# Designing a minibinder against an Rrf2 family regulator

A histidine on one of the target's helices sat at the heart of this site, followed closely by a loop carrying tryptophan and glutamines. The target was an Rrf2 family transcriptional regulator from a Spirochaetaceae bacterium, and an 82-residue minibinder met it mainly with two helices.

Target sequence: MFSVSAKGVYGLTAMVELAHRWQQGSTQIKAIAKPHSIPQHYLEQILVTLKKAGLVESFRGAHGGYALAKNPSQISVLEILQNLEGKLEVTPDTACADTLSFFWDDMSAMLHEKLEMSLDHMALEQARHGQQLTYSI

Starting binder: HPKSFVEQAIDLYERAKSPEAYELIFQAANYVRQIEQAGLSREVREALERIMSELYRASKEENPARLEAVARQLKELARRVQ

All structures and binding outcomes here were predicted by computer, and none was measured. Each round tested a binder substitution against the incumbent, the best design up to that point.

## Round 1: R33E

The binder's Arg33, on helix 2, formed a salt bridge with target Glu17 and lay against His20. Glutamate came out behind in the prediction, with no reliable binding geometry. Reversing the charge probably turned attraction to Glu17 into repulsion.

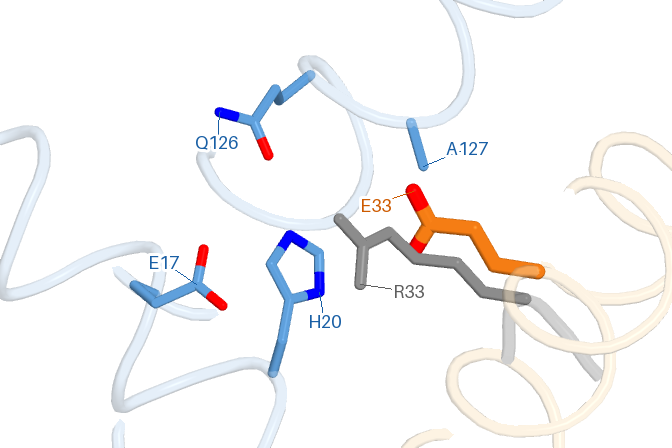
R33E near target Glu17 and His20, with the old side chain gray, the new one orange and target residues blue. The close-ups each come from a single predicted structure, whose polar contacts are dashed; only those that persist from model to model count as bonds in the text.

## Round 2: N30Y

Asn30, also on binder helix 2, hydrogen-bonded to both the side chain and backbone of target His20. With tyrosine, the design fell behind in the prediction and could not be placed with confidence. A large ring was probably unable to reproduce the small amide's close hydrogen bonds.

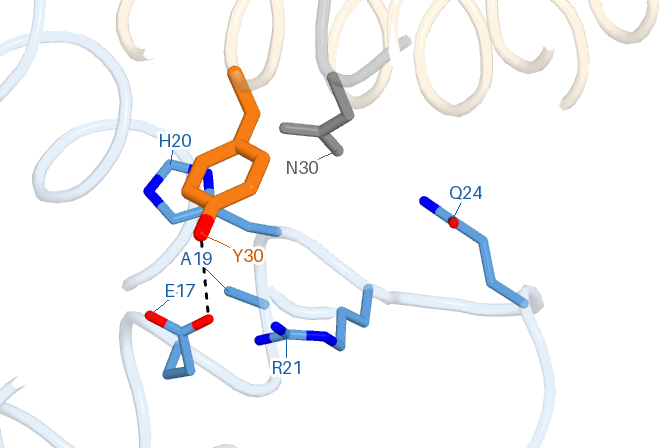
N30Y near target Ala19, His20 and Gln24.

## Round 3: F26Y

The binder's Phe26 nestled among target Ala19, Pro72, Asp120 and Leu124. The prediction put tyrosine behind and left its docking uncertain. The added hydroxyl may have been hard to accommodate in this largely nonpolar pocket.

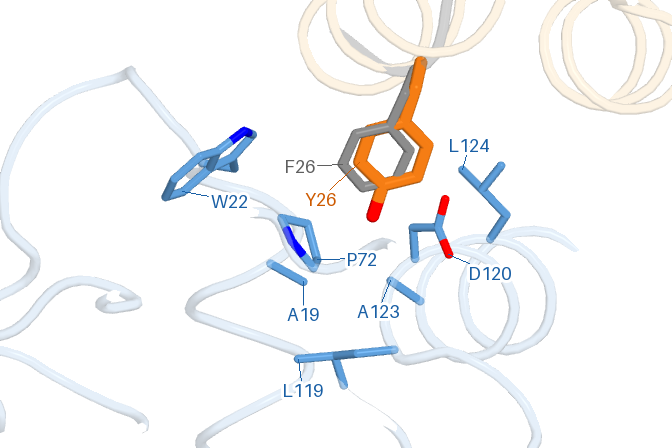
F26Y, laid onto the earlier design's pose, among target Ala19, Pro72, Asp120 and Leu124.

## Round 4: E23Q

Glu23, on binder helix 2, hydrogen-bonded to target Asn71. Glutamine came out about level in the prediction, so the incumbent stayed. The bond survived, suggesting it needed no negative charge, and binder Tyr13 added one to target His121.

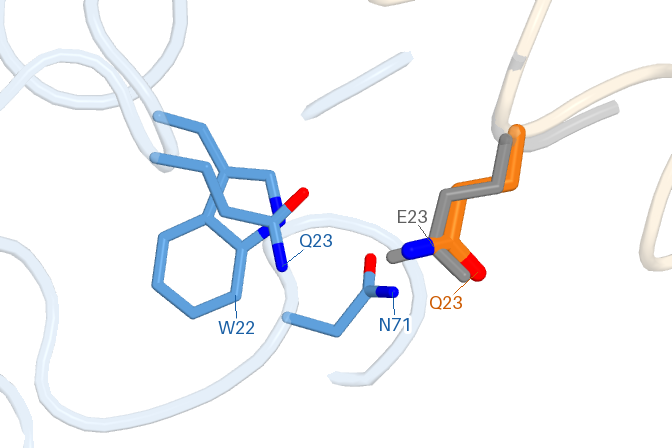
E23Q near target Trp22, Gln23 and Asn71.

## Round 5: Y31S

The binder's Tyr31 rested against Gln24 in the target loop. Serine came out behind in the prediction, without a dependable binding arrangement. It was probably too short to replace the ring's broad contact.

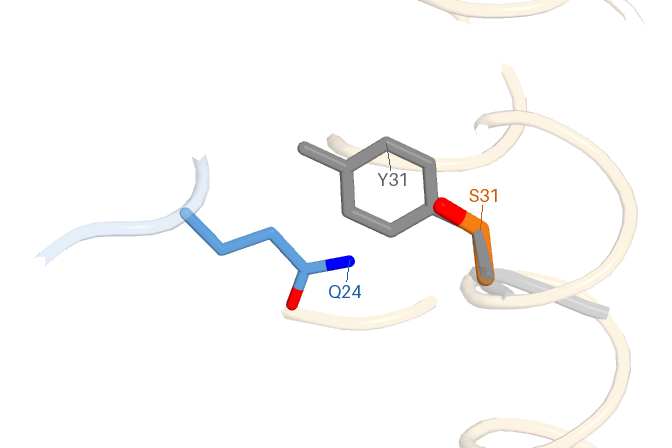
Y31S, laid onto the earlier design's pose, beside target Gln24.

## Round 6: A29F

Ala29, on binder helix 2, only grazed target Leu124. Phenylalanine came out far ahead in the prediction, and this design became the incumbent. The ring reached target His20, Leu124 and Ala127, apparently filling space that alanine had left empty. Binder Tyr13 gave up its packing against target His121.

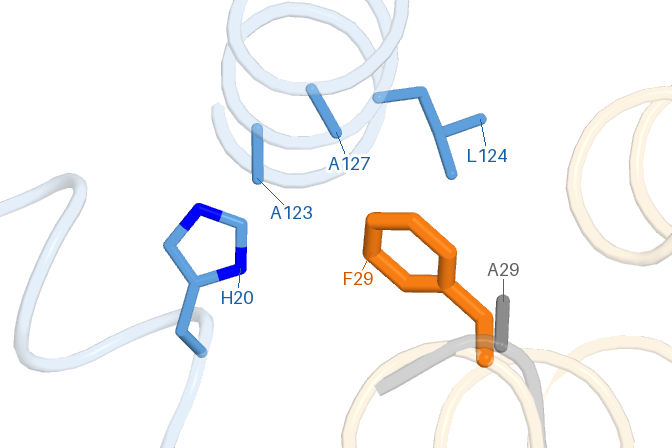
A29F among target His20, Ala123, Leu124 and Ala127.

## Round 7: Y31H

Histidine replaced binder Tyr31, the ring lying against target Gln24. The variant trailed the incumbent in the prediction. Histidine still touched Gln24, but its smaller, more polar ring may have covered it less well.

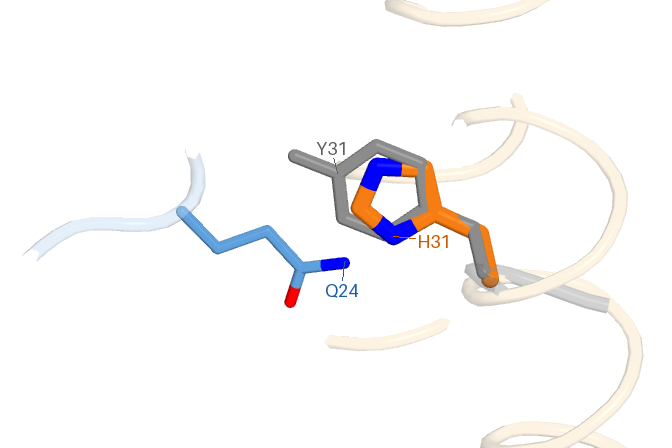
Y31H beside target Gln24.

## Round 8: Q34N

The binder's Gln34 hydrogen-bonded to target Gln24. Asparagine, one carbon shorter, finished behind in the prediction. That bond persisted, but binder Asn30 lost its bond to the backbone of target His20. The shorter reach may have pulled the neighboring polar contacts out of alignment.

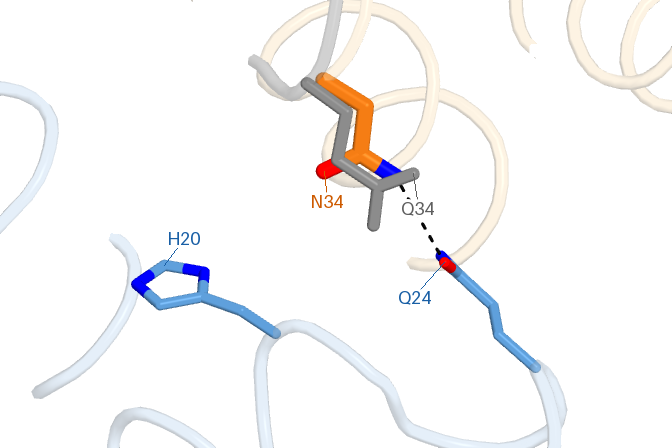
Q34N near target His20 and Gln24.

## Round 9: Q27I

Gln27, on binder helix 2, hydrogen-bonded to target Gln23. The prediction placed isoleucine far ahead, and it joined Phe29 in the incumbent. It nestled against target Trp22 and Gln23, while binder Ile10 lost touch with target Leu124. Nonpolar contact with the tryptophan was probably worth more than a hydrogen bond that water could also supply.

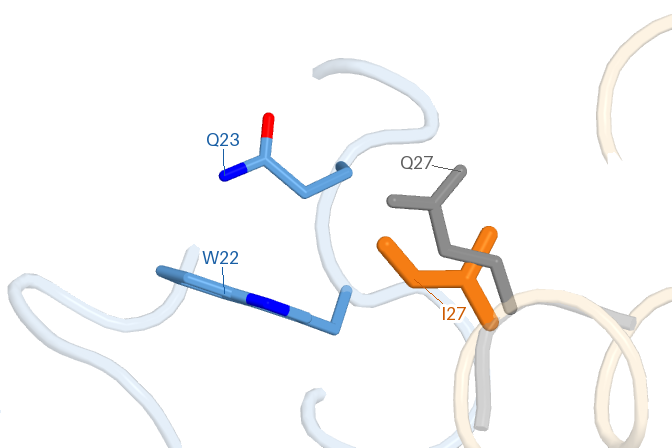
Q27I beside target Trp22 and Gln23.

## Round 10: F29W

The binder's Phe29 sat against target His20, Leu124 and Ala127. Tryptophan came out far behind in the prediction. It kept those partners and added target Ala123, but binder Phe26, Ile27 and Asn30 lost contacts with target Leu124, Trp22 and the Ala19 backbone, respectively. Despite gains nearer the binder's N-terminus, the larger ring seemed to crowd its neighbors out of position.

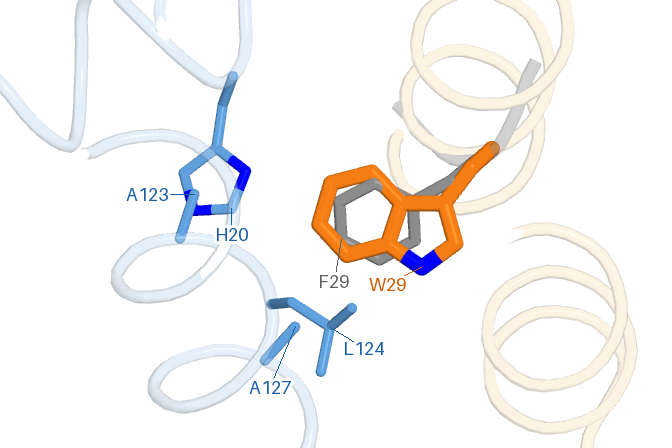
F29W among target His20, Ala123, Leu124 and Ala127.

## Round 11: F29L

Leucine next replaced binder Phe29, which spanned target His20, Leu124 and Ala127. This design landed far behind in the prediction. Leucine reached only Leu124, and binder Phe26 lost its contact with that residue. The pocket apparently suited phenylalanine's size and shape, with alanine and leucine too small and tryptophan too large.

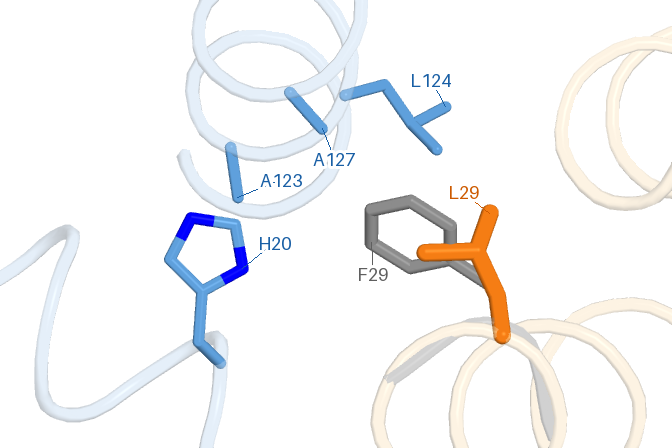
F29L among target His20, Ala123, Leu124 and Ala127.

## Round 12: Y31S

Serine again replaced binder Tyr31 against target Gln24, now with Ile27 and Phe29 present. It came out far behind in the prediction. Serine scarcely reached Gln24, and binder Glu23, Phe26 and Ile27 lost contacts with target Trp22 or Gln23. A new bond from binder Lys75 to the target's Gln23 backbone did not compensate. Tyrosine's large ring may have steadied the binder along this loop.

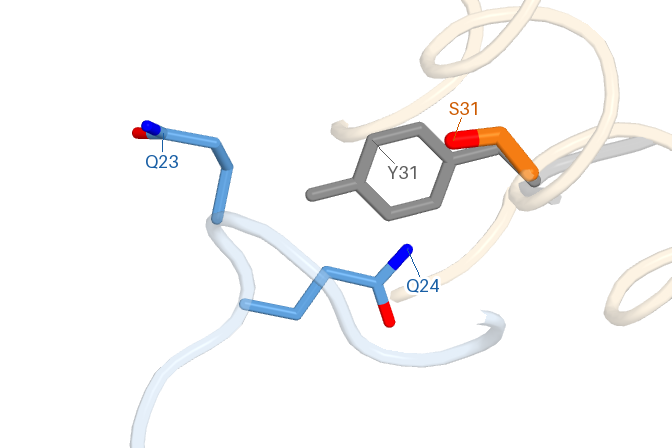
Y31S near target Gln23 and Gln24.

## Round 13: I10W

Ile10, on binder helix 1, touched target Ala127 and Arg128. Tryptophan left the design far behind in the prediction. It contacted target Leu124, Glu125 and Arg128, while binder Glu14 lost both its salt bridge to Arg128 and its unfavorable proximity to Glu125. The bulky ring probably disturbed the fit between the helices.

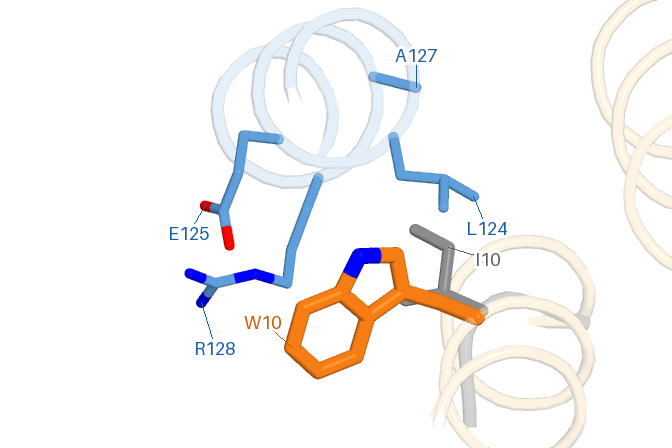
I10W near target Leu124, Glu125, Ala127 and Arg128.

## Round 14: N30L

In the incumbent, binder Asn30 hydrogen-bonded to target His20 and the backbone of Ala19. The prediction put leucine behind. It leaned against target His20 and Trp22, while binder Ile27 lost Trp22. Although similar in size to asparagine, leucine cannot form side-chain hydrogen bonds, so this position probably needed a compact polar group.

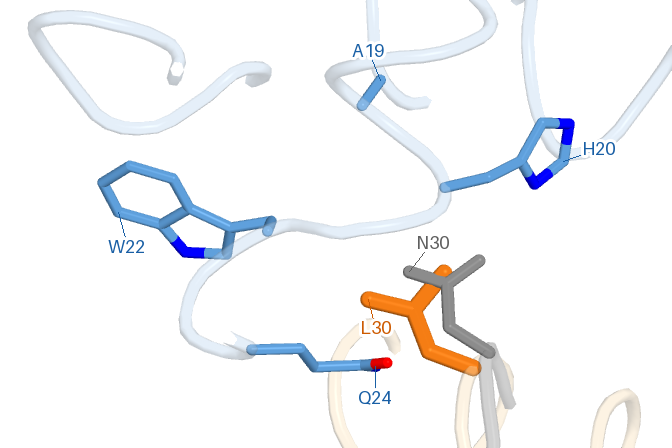
N30L near target Ala19, His20 and Trp22.

## Round 15: V6L

Val6, on binder helix 1, lay against target Gln131. Leucine came out far behind in the prediction. It added target Ala127, and binder Glu36 gained a bond to Gln131, but binder Glu23 and Gln34 lost bonds to target Trp22 and the His20 backbone. The longer side chain may have nudged the whole binder, though the contacts did not clearly explain so large a drop.

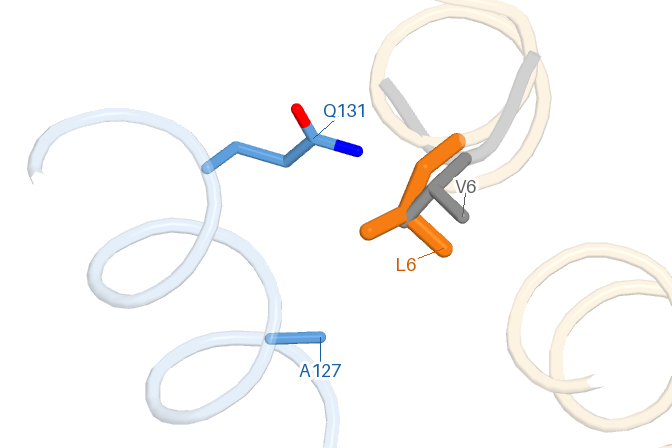
V6L near target Ala127 and Gln131.

## Round 16: A21V

Ala21, on binder helix 2, had no lasting contact with the target. Valine came out ahead in the prediction and was kept. It made no steady contact either, but binder Glu23 traded hydrogen bonds to target Trp22 and Asn71 for one to Ser73, and binder Phe26 lost Trp22. The benefit was presumably indirect, and the contacts left it unexplained.

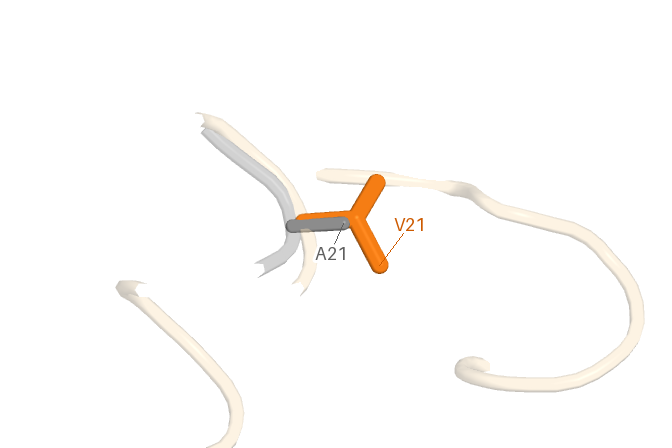
A21V, with no target residue close enough to be drawn.

## The final design

The best design carried A21V + Q27I + A29F. It came out far ahead of the start in the prediction, with a confidently modelled interface.

Final binder: HPKSFVEQAIDLYERAKSPEVYELIFIAFNYVRQIEQAGLSREVREALERIMSELYRASKEENPARLEAVARQLKELARRVQ

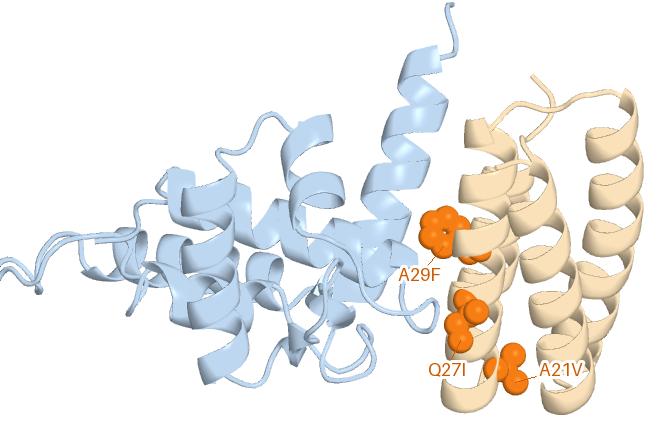
The final complex, with the target pale blue, the binder pale orange and the side chains that differ from the start as orange spheres.

## What this target wants

The predictions favored a nonpolar core on binder helix 2: Phe26 in the pocket around target Ala19, Pro72 and Leu124, Phe29 between target His20 and Ala127, and Ile27 against target Trp22. Beside that core, they favored Asn30 and Gln34 for hydrogen bonds around target His20 and Gln24, with Tyr31's broad ring against Gln24. Arginine was preferred to glutamate at binder position 33, although its salt bridge was absent from the final model. Position 23 tolerated glutamate or glutamine, and valine helped at position 21.

On helix 1, the predictions favored compact Val6 and Ile10 over larger replacements. Binder Tyr13 and Glu14 bonded to target Asp120 and Arg128 but were never varied.

The changes to avoid, by these predictions, were extra bulk at binder positions 6, 10, 26 and 30, smaller side chains at 31 and 34, loss of hydrogen bonding at 30, negative charge at 33, and either shrinking or enlarging Phe29.